The target is a bacterial DUF433 domain-containing protein.

Target sequence: MNLHDYFEFINDTQIRIKGHRIYIDDVLEEYLRYKSPEELLYRFRTLNLEKIHAVILYYEANREEVEAYLLRVRQYREEAYQKWLATEGSSPRIVELRQRLKKYRQKLIAEGKRLLEPLEPL

Starting minibinder sequence: MSEERRERLRRARESLRRFVEYARRNIFRPRGSPEYEEFAEATLRGFKERVRAVAAVLGIEMDEEEFKVFLSENYPELLSLLDFVERKRRER

Predicted starting complex, target first:
Amino acid sequence: MNLHDYFEFINDTQIRIKGHRIYIDDVLEEYLRYKSPEELLYRFRTLNLEKIHAVILYYEANREEVEAYLLRVRQYREEAYQKWLATEGSSPRIVELRQRLKKYRQKLIAEGKRLLEPLEPL
Amino acid sequence: MSEERRERLRRARESLRRFVEYARRNIFRPRGSPEYEEFAEATLRGFKERVRAVAAVLGIEMDEEEFKVFLSENYPELLSLLDFVERKRRER
């Protein structure tokens, strides 16, 4: 069996594991944060160790190509976020929701409520 | 706070940050399927669990509205998941 037979190469930002709604970037982001194959299996319960190892092997055997793919996926998602800001993020529904929540936050602060602070970048 | 509590906080924050990265990678997938609805609900549940874990270490109590405030201030694009799930629930 060829290693490519484990995957669907849909386009340059979508490489999906055959028979699943899981993309190789989903698995690789966890792998690159030092998750073991067993931890990956726990996270991706519809996969098996064979498919997880196939994703890892594909990455390790094709590092430059796969790292370029991961960068394209990241860029695509940043572009999608900017489009969200220009469309859904600017919709009256979302704008009104965000304004209501901001006003509620200000009320909580004025009442002395201790709020969870934003996460800092790593 | 104690060194043990500080380490618990670091781990909880890291878990939340990694989960947010996962959610961000996946929220712009096509939305016309039951698979997306299941994804959206599971993602909000997982996000809330991780936010509550951080809050618990810090002794901060959060209700549903305060969770939405946190989401809106820190991860506004994830409000699309919340809006999607709430709209689908009204359709039932």
């Amino acid at each position: 069996m060829n290693l490519h037979d484990y995957f669907e190469f849909i386009n340059d930002t979508q490489i999906r594991i055959k028979g699943h709604r899981i993309y190789i970037d989903d698995v690789l982001e966890e792998y690159l944060r030092y998750k073991s194959p067993e931890e990956l299996l726990y996270r991706f319960r519809t996969l098996n160790l064979e498919k997880i190892h196939a994703v890892i092997l594909y990455y390790e055997a094709n590092r430059e190509e796969v790292e370029a793919y991961l960068l394209r996926v990241r860029q695509y998602r940043e572009e999608a976020y900017q489009k969200w800001l220009a469309t859904e993020g600017s919709s009256p529904r979302i704008v009104e929701l965000r304004q209501r929540l901001k006003k509620y936050r200000q009320k909580l602060i004025a009442e002395g409520k201790r709020l969870l602070e934003p996460l800092e970048p790593l | 706070m104690s060194e043990e509590r500080r380490e618990r906080l670091r781990r909880a924050r890291e878990s939340l940050r990694r989960f947010v990265e996962y959610a961000r990678r996946n929220i712009f997938r096509p939305r016309g399927s039951p698979e997306y609805e299941e994804f959206a609900e599971a993602t909000l549940r997982g996000f809330k669990e991780r936010v509550r874990a951080v809050a618990a270490v810090l002794g901060i109590e959060m209700d549903e509205e305060e969770f939405k405030v946190f989401l809106s201030e820190n991860y506004p694009e994830l409000l699309s998941l919340l809006d999607f799930v709430e709209r689908k629930r009204r359709e039932r």

All structures and binding effects described here are computed rather than measured.

With R29Y, Y75R and E77L installed, the binder is predicted to be far inferior to the starting design, which remains the baseline. Originally, binder Glu77 in helix 4 rests against target Tyr81 and Trp84, while binder Arg29 and Tyr75 only graze the target. The variant cannot be placed reliably, so its contacts are unknown and the loss cannot be assigned to one substitution.

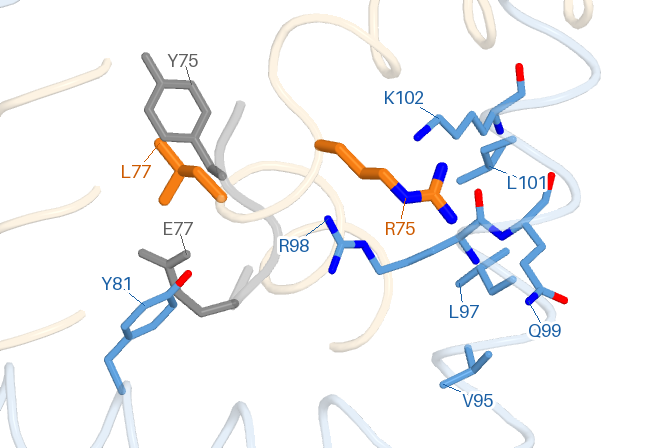
Y75R and E77L, overlaid on the earlier pose near target Tyr81, Arg98 and Leu101, with old side chains in gray, new ones in orange and target residues in blue. Here and below, any dashes link polar atoms that lie close in one sampled model; the text goes by what most predictions agree on, which may be fewer bonds.

The F28I and L79W pair seems to hurt predicted binding severely. In the baseline, binder Phe28 in helix 1 lies against target Ala80 and Trp84, and binder Leu79 in helix 4 against target Arg98. No dependable binding mode emerges for the variant. Losing an aromatic ring at one site or adding bulk at the other could be responsible, and neither substitution is kept.

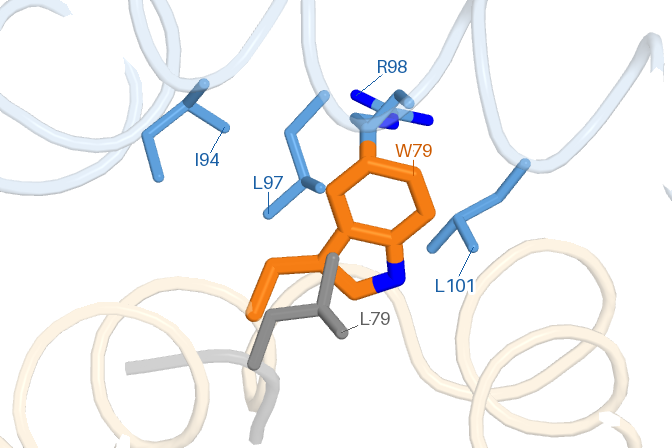
L79W beside target Ile94, Leu97, Arg98 and Leu101.

Swapping in E21D and E38K yields a stronger predicted binder, which becomes the baseline. In helix 1, binder Glu21 forms a salt bridge with target Arg33, whereas the shorter Asp21 pairs with target Arg77, despite approaching the target's acidic Asp25 and Asp26. In helix 2, binder Glu38 skims target Arg21, and Lys38 has no lasting partner. The new pairing or the more positive overall charge may help, but the two are not separated.

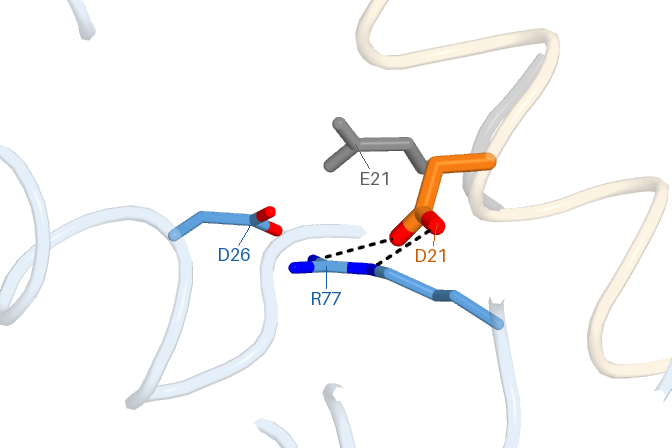
E21D near target Asp26 and Arg77, with the previous binder overlaid on the new pose.

Predicted binding after E14D, R25K and R87E is tentatively unchanged, and the baseline stands. Binder Asp14 keeps the salt bridge to target Arg43 while avoiding target Glu30, and binder Glu87 turns a like-charge approach to target Arg93 into a salt bridge. Binder Lys25 still pairs with target Asp25 but lacks arginine's contacts with target Thr13, Gln14 and Tyr23. These gains and losses may cancel.

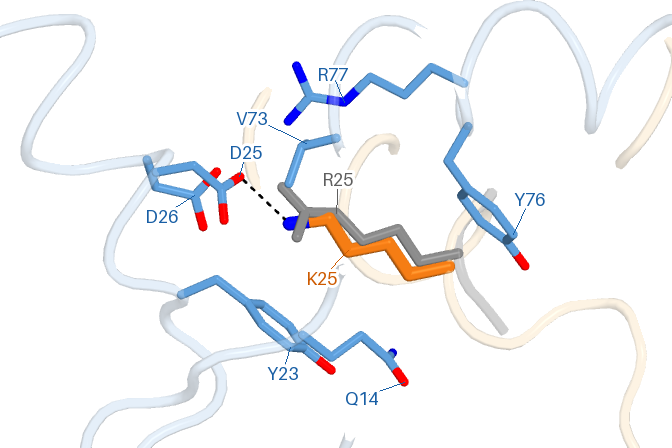
R25K among target Gln14, Tyr23, Asp25 and Arg77.

With L16A, F19H and E73D in place, the binder is expected to be equivalent, and none is retained. Binder Ala16 still touches target Leu119, and binder position 19 goes from marginal contact to none that persists. In helix 3, Asp73 preserves the salt bridge to target Arg105 without glutamate's additional packing, suggesting that a shorter acid suffices here.

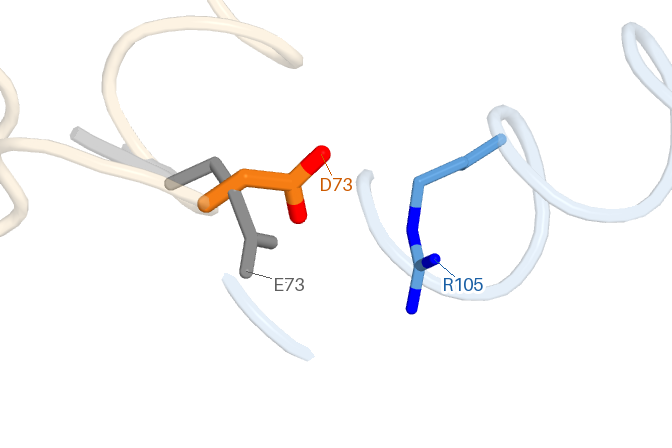
E73D beside target Arg105.

The combination of R31M, S80N and R87Q appears to weaken modelled binding and is discarded. Uncharged Met31 loses the salt bridge from the binder's loop to target Glu88, and binder Gln87 largely withdraws from target Arg93. Binder Asn80 maintains serine's hydrogen bonds to target Trp84 and Glu88. The missing salt bridge is a plausible cause, although the binder also shifts on the target.

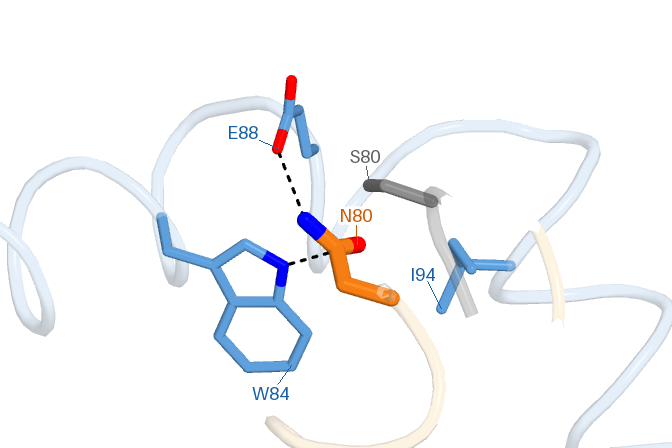
S80N with target Trp84, Glu88 and Ile94.

Swap in S72A and the design is predicted to bind much like the baseline, which keeps serine. Either side chain at this helix 3 position sits against target Leu101. The contact is nonpolar, so the serine hydroxyl probably contributes little.

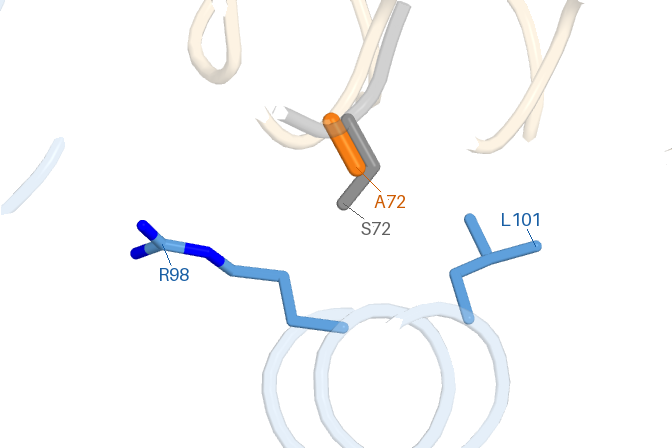
S72A near target Arg98 and Leu101.

Computed binding after R24G and R31K is apparently unchanged, so neither is carried forward. Binder Arg24 only brushes target Tyr76, leaving glycine little contact to lose. Binder Lys31 retains the salt bridge to target Glu88, consistent with a preference for positive charge rather than for arginine specifically.

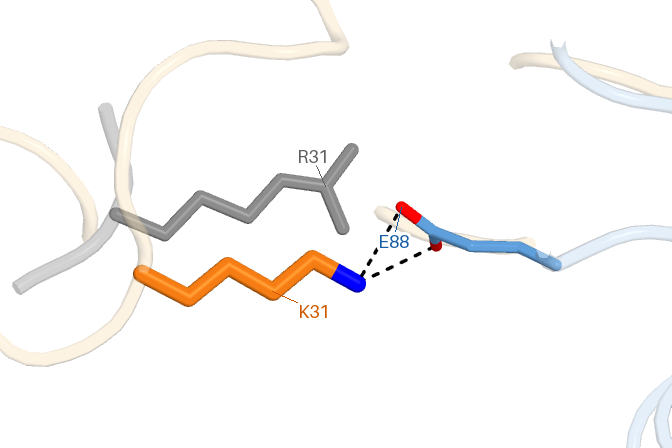
R31K beside target Glu88.

With R13A and F70Y installed, the modelled binder proves about equivalent, and the baseline is unaltered. Binder Ala13 contacts target Leu119, as arginine does. In helix 3, Tyr70 stays against target Leu116 and adds a hydrogen bond to the backbone of target Glu117. Elsewhere, binder Arg25 loses its hydrogen bond to the backbone of target Thr13, possibly offsetting that addition.

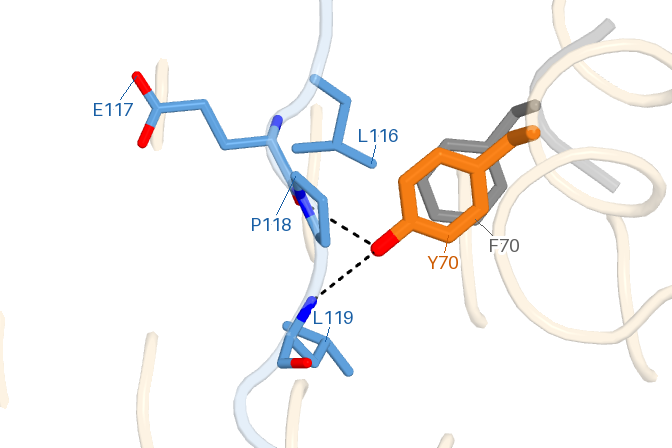
F70Y alongside target Leu116, Glu117, Pro118 and Leu119.

The E65H substitution seems to do nothing to predicted affinity and is not adopted. Binder Glu65 in helix 3 pairs with target Arg100 and leans on target Tyr104, and histidine keeps only the latter contact. The like-charge approach of binder Lys68 to target Arg100 also disappears, which may compensate for the lost salt bridge.

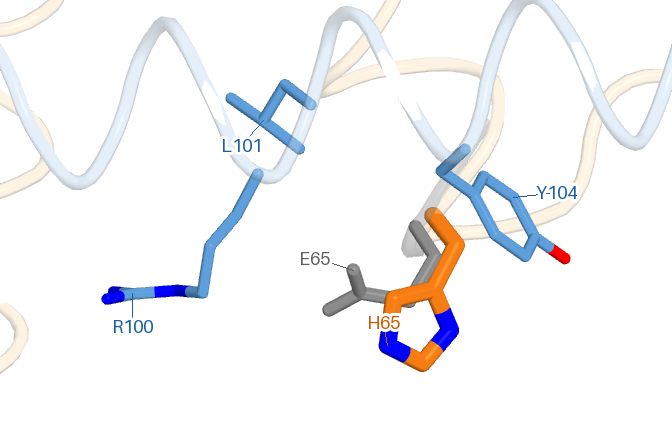
E65H with target Arg100, Leu101 and Tyr104.

Introducing M62R, Y75F and P76R leaves predicted binding level with the baseline, which is retained. Binder Arg62 trades methionine's nonpolar contact with target Leu116 for a hydrogen bond to the backbone of target Arg114. Binder Arg76 keeps proline's contact with target Tyr81, loses target Trp84 and Arg98, and pairs with target Glu78. Binder Phe75 has no stable partner. The pose shifts, apparently to a comparable arrangement.

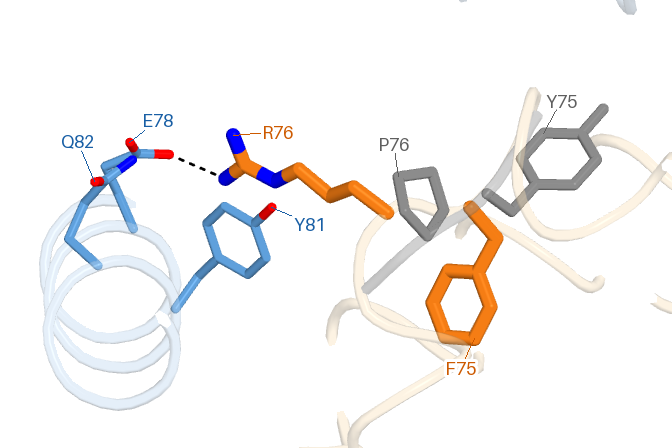
P76R and Y75F near target Glu78, Tyr81 and Gln82, with the previous binder overlaid on the new pose.

Binding after E66L is tentatively predicted to be unchanged, and glutamate stays. Binder Glu66 in helix 3 forms a salt bridge with target Lys113, whereas leucine only skirts target Leu108, Lys113 and Leu115. The ion pair may be worth little, as is common where water competes for charged groups.

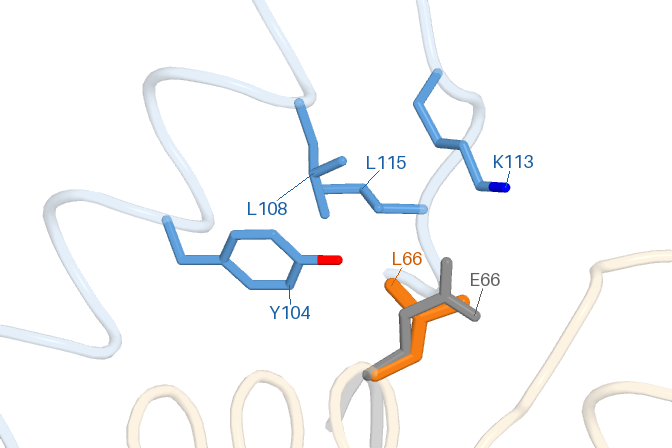
E66L among target Tyr104, Leu108, Lys113 and Leu115.

Carrying R17A, F28Y and N74L, the variant is expected to match the baseline and does not replace it. Binder Ala17 gives up arginine's contacts with the target's Glu120 backbone and Leu122, and binder Leu74 loses asparagine's contact with target Pro118. The ring at binder position 28 moves from target Lys83 and Trp84 to Ala80. The contacts do not explain why these losses are tolerated.

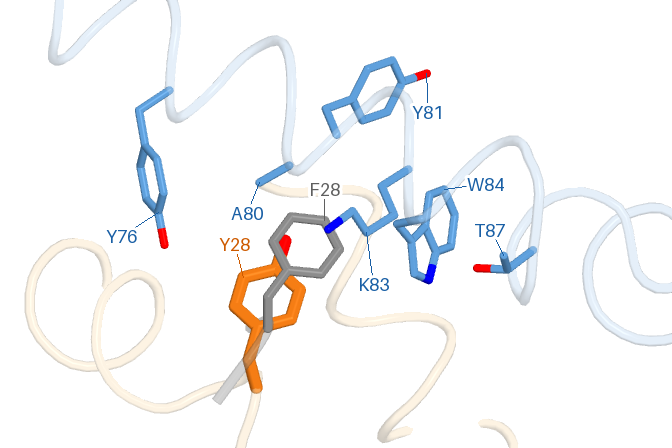
F28Y near target Ala80, Lys83 and Trp84.

The P30L substitution seems to help predicted binding greatly, and this variant becomes the baseline. Binder Pro30, at the end of helix 1, has no sustained contact with the target, whereas leucine reaches target Arg21 and Tyr23. Its branched hydrocarbon probably suits the tyrosine ring and the aliphatic stem of arginine, and removing proline may also relax the backbone. Binder Tyr22 meanwhile moves from target Arg21 to Asp26. As the only substitution, P30L accounts for the gain.

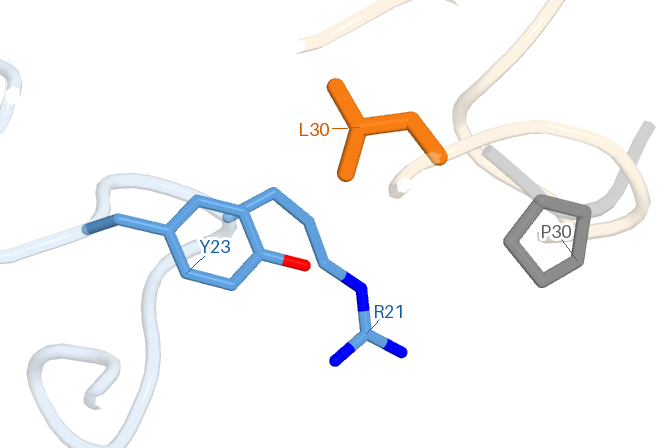
P30L beside target Arg21 and Tyr23, with the previous binder overlaid on the new pose.

Swap in R24N and Y75H and predicted binding ends up about the same, so neither is kept. Binder Asn24 touches target Arg77, as Arg24 now does, and binder His75 remains at the fringe of target Leu119. Neither position changes partners, which fits the neutral result.

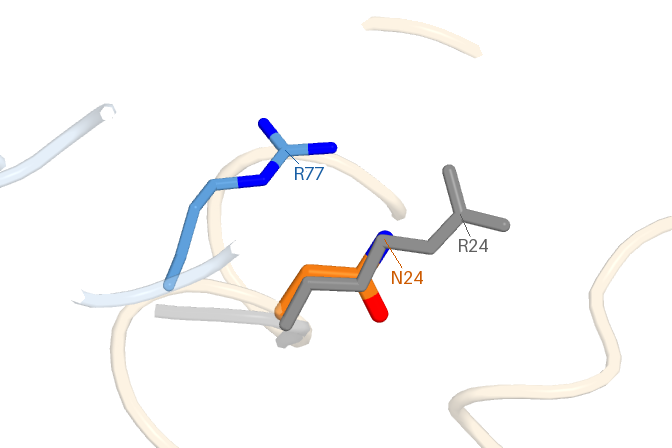
R24N beside target Arg77.

Modelled binding after S72A, now on the Leu30 background, is again tentatively unchanged. Binder Ala72 preserves the contact with target Leu101, supporting the inference that either small side chain serves. The baseline retains Ser72.

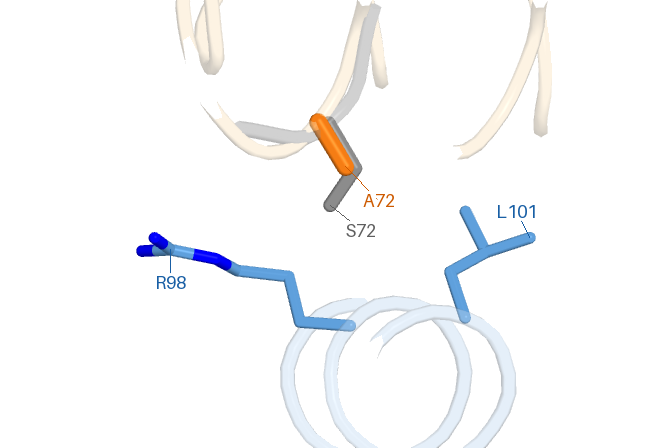
S72A with target Arg98 and Leu101.

With Y22W installed, the binder is predicted to be far inferior, and tyrosine is kept. Binder Tyr22 in helix 1 lies against target Asp26, and tryptophan maintains that contact and even adds a hydrogen bond. However, binder Glu35 loses its salt bridge to target Arg21. The larger ring may disturb this region, though the contacts do not readily explain so large a decline.

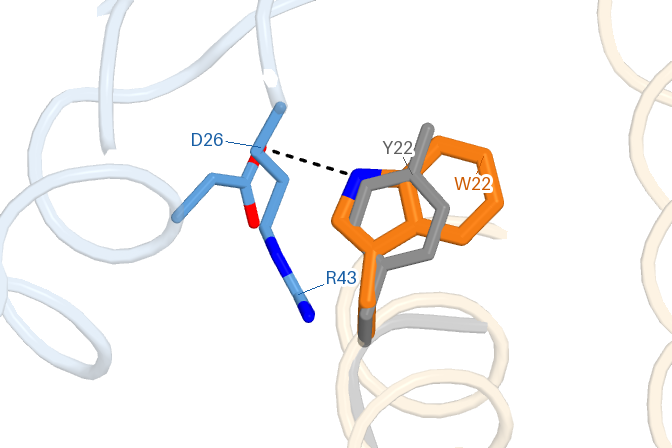
Y22W near target Asp26 and Arg43.

Together, R13A, R24G and F70Y seem to improve predicted binding, and all three are adopted. Binder Ala13 still meets target Leu119, while Gly24 removes a positive binder side chain from beside target Arg77, which gains a salt bridge to binder Glu77. Binder Tyr70 keeps the contact with target Leu116 and adds packing and a backbone hydrogen bond at target Glu117. Each substitution appears in a neutral variant before P30L, so the benefit may depend on their combination or on the Leu30 background.

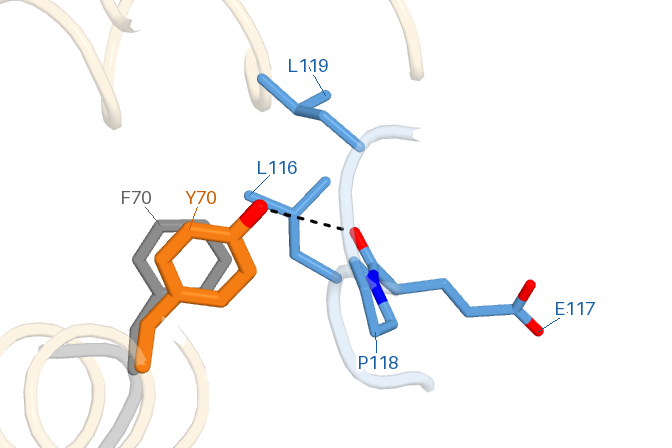
F70Y with target Leu116, Glu117, Pro118 and Leu119.

This last variant is the best overall. It carries R13A, E21D, R24G, P30L, E38K and F70Y, has a confidently modelled interface, and is predicted to bind far better than the starting design.

Final minibinder sequence: MSEERRERLRRAAESLRRFVDYAGRNIFRLRGSPEYEKFAEATLRGFKERVRAVAAVLGIEMDEEEFKVYLSENYPELLSLLDFVERKRRER

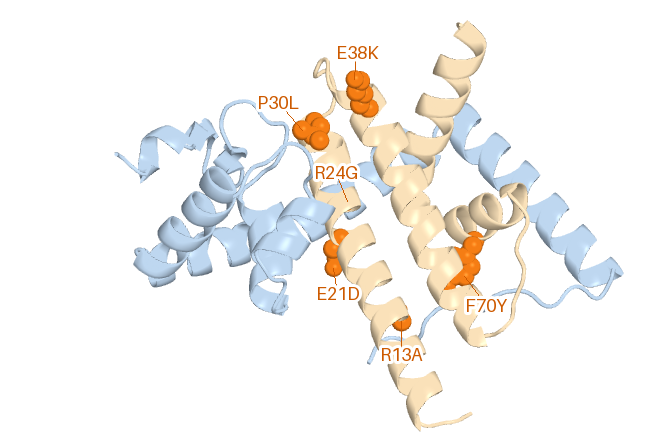
The final complex, with the target in pale blue, the binder in pale orange and side chains that differ from the start as orange spheres.

Against this target, the predictions favor nonpolar contacts bordered by complementary charges. The clearest gain comes from leucine at binder position 30, against target Tyr23. Binder Phe28 covers target Ala80 and Trp84, binder Val69 and Leu79 line the target helix bearing Leu97 and Leu101, and binder Val54, Ile60, Met62 and Tyr70 gather around target Leu116. Among charged residues, binder Arg25 and Arg29 pair with target Asp25 and Asp26, binder Asp21 and Glu77 with target Arg77, and a basic residue at binder position 31 with target Glu88. Most of these roles are inferred from the modelled complex or from grouped substitutions. Small side chains appear sufficient at binder positions 13, 24 and 72, and the salt bridges from positions 65 and 66 seem individually dispensable.

The predictions disfavor proline at binder position 30 and tryptophan at 22. Less specifically, they argue against combining F28I with L79W, and against the sets of substitutions that strip charge from binder Arg29 and Glu77 or from Arg31 and Arg87. An extra hydrogen bond or salt bridge does not by itself ensure stronger predicted binding, and is best weighed against the contacts lost around it.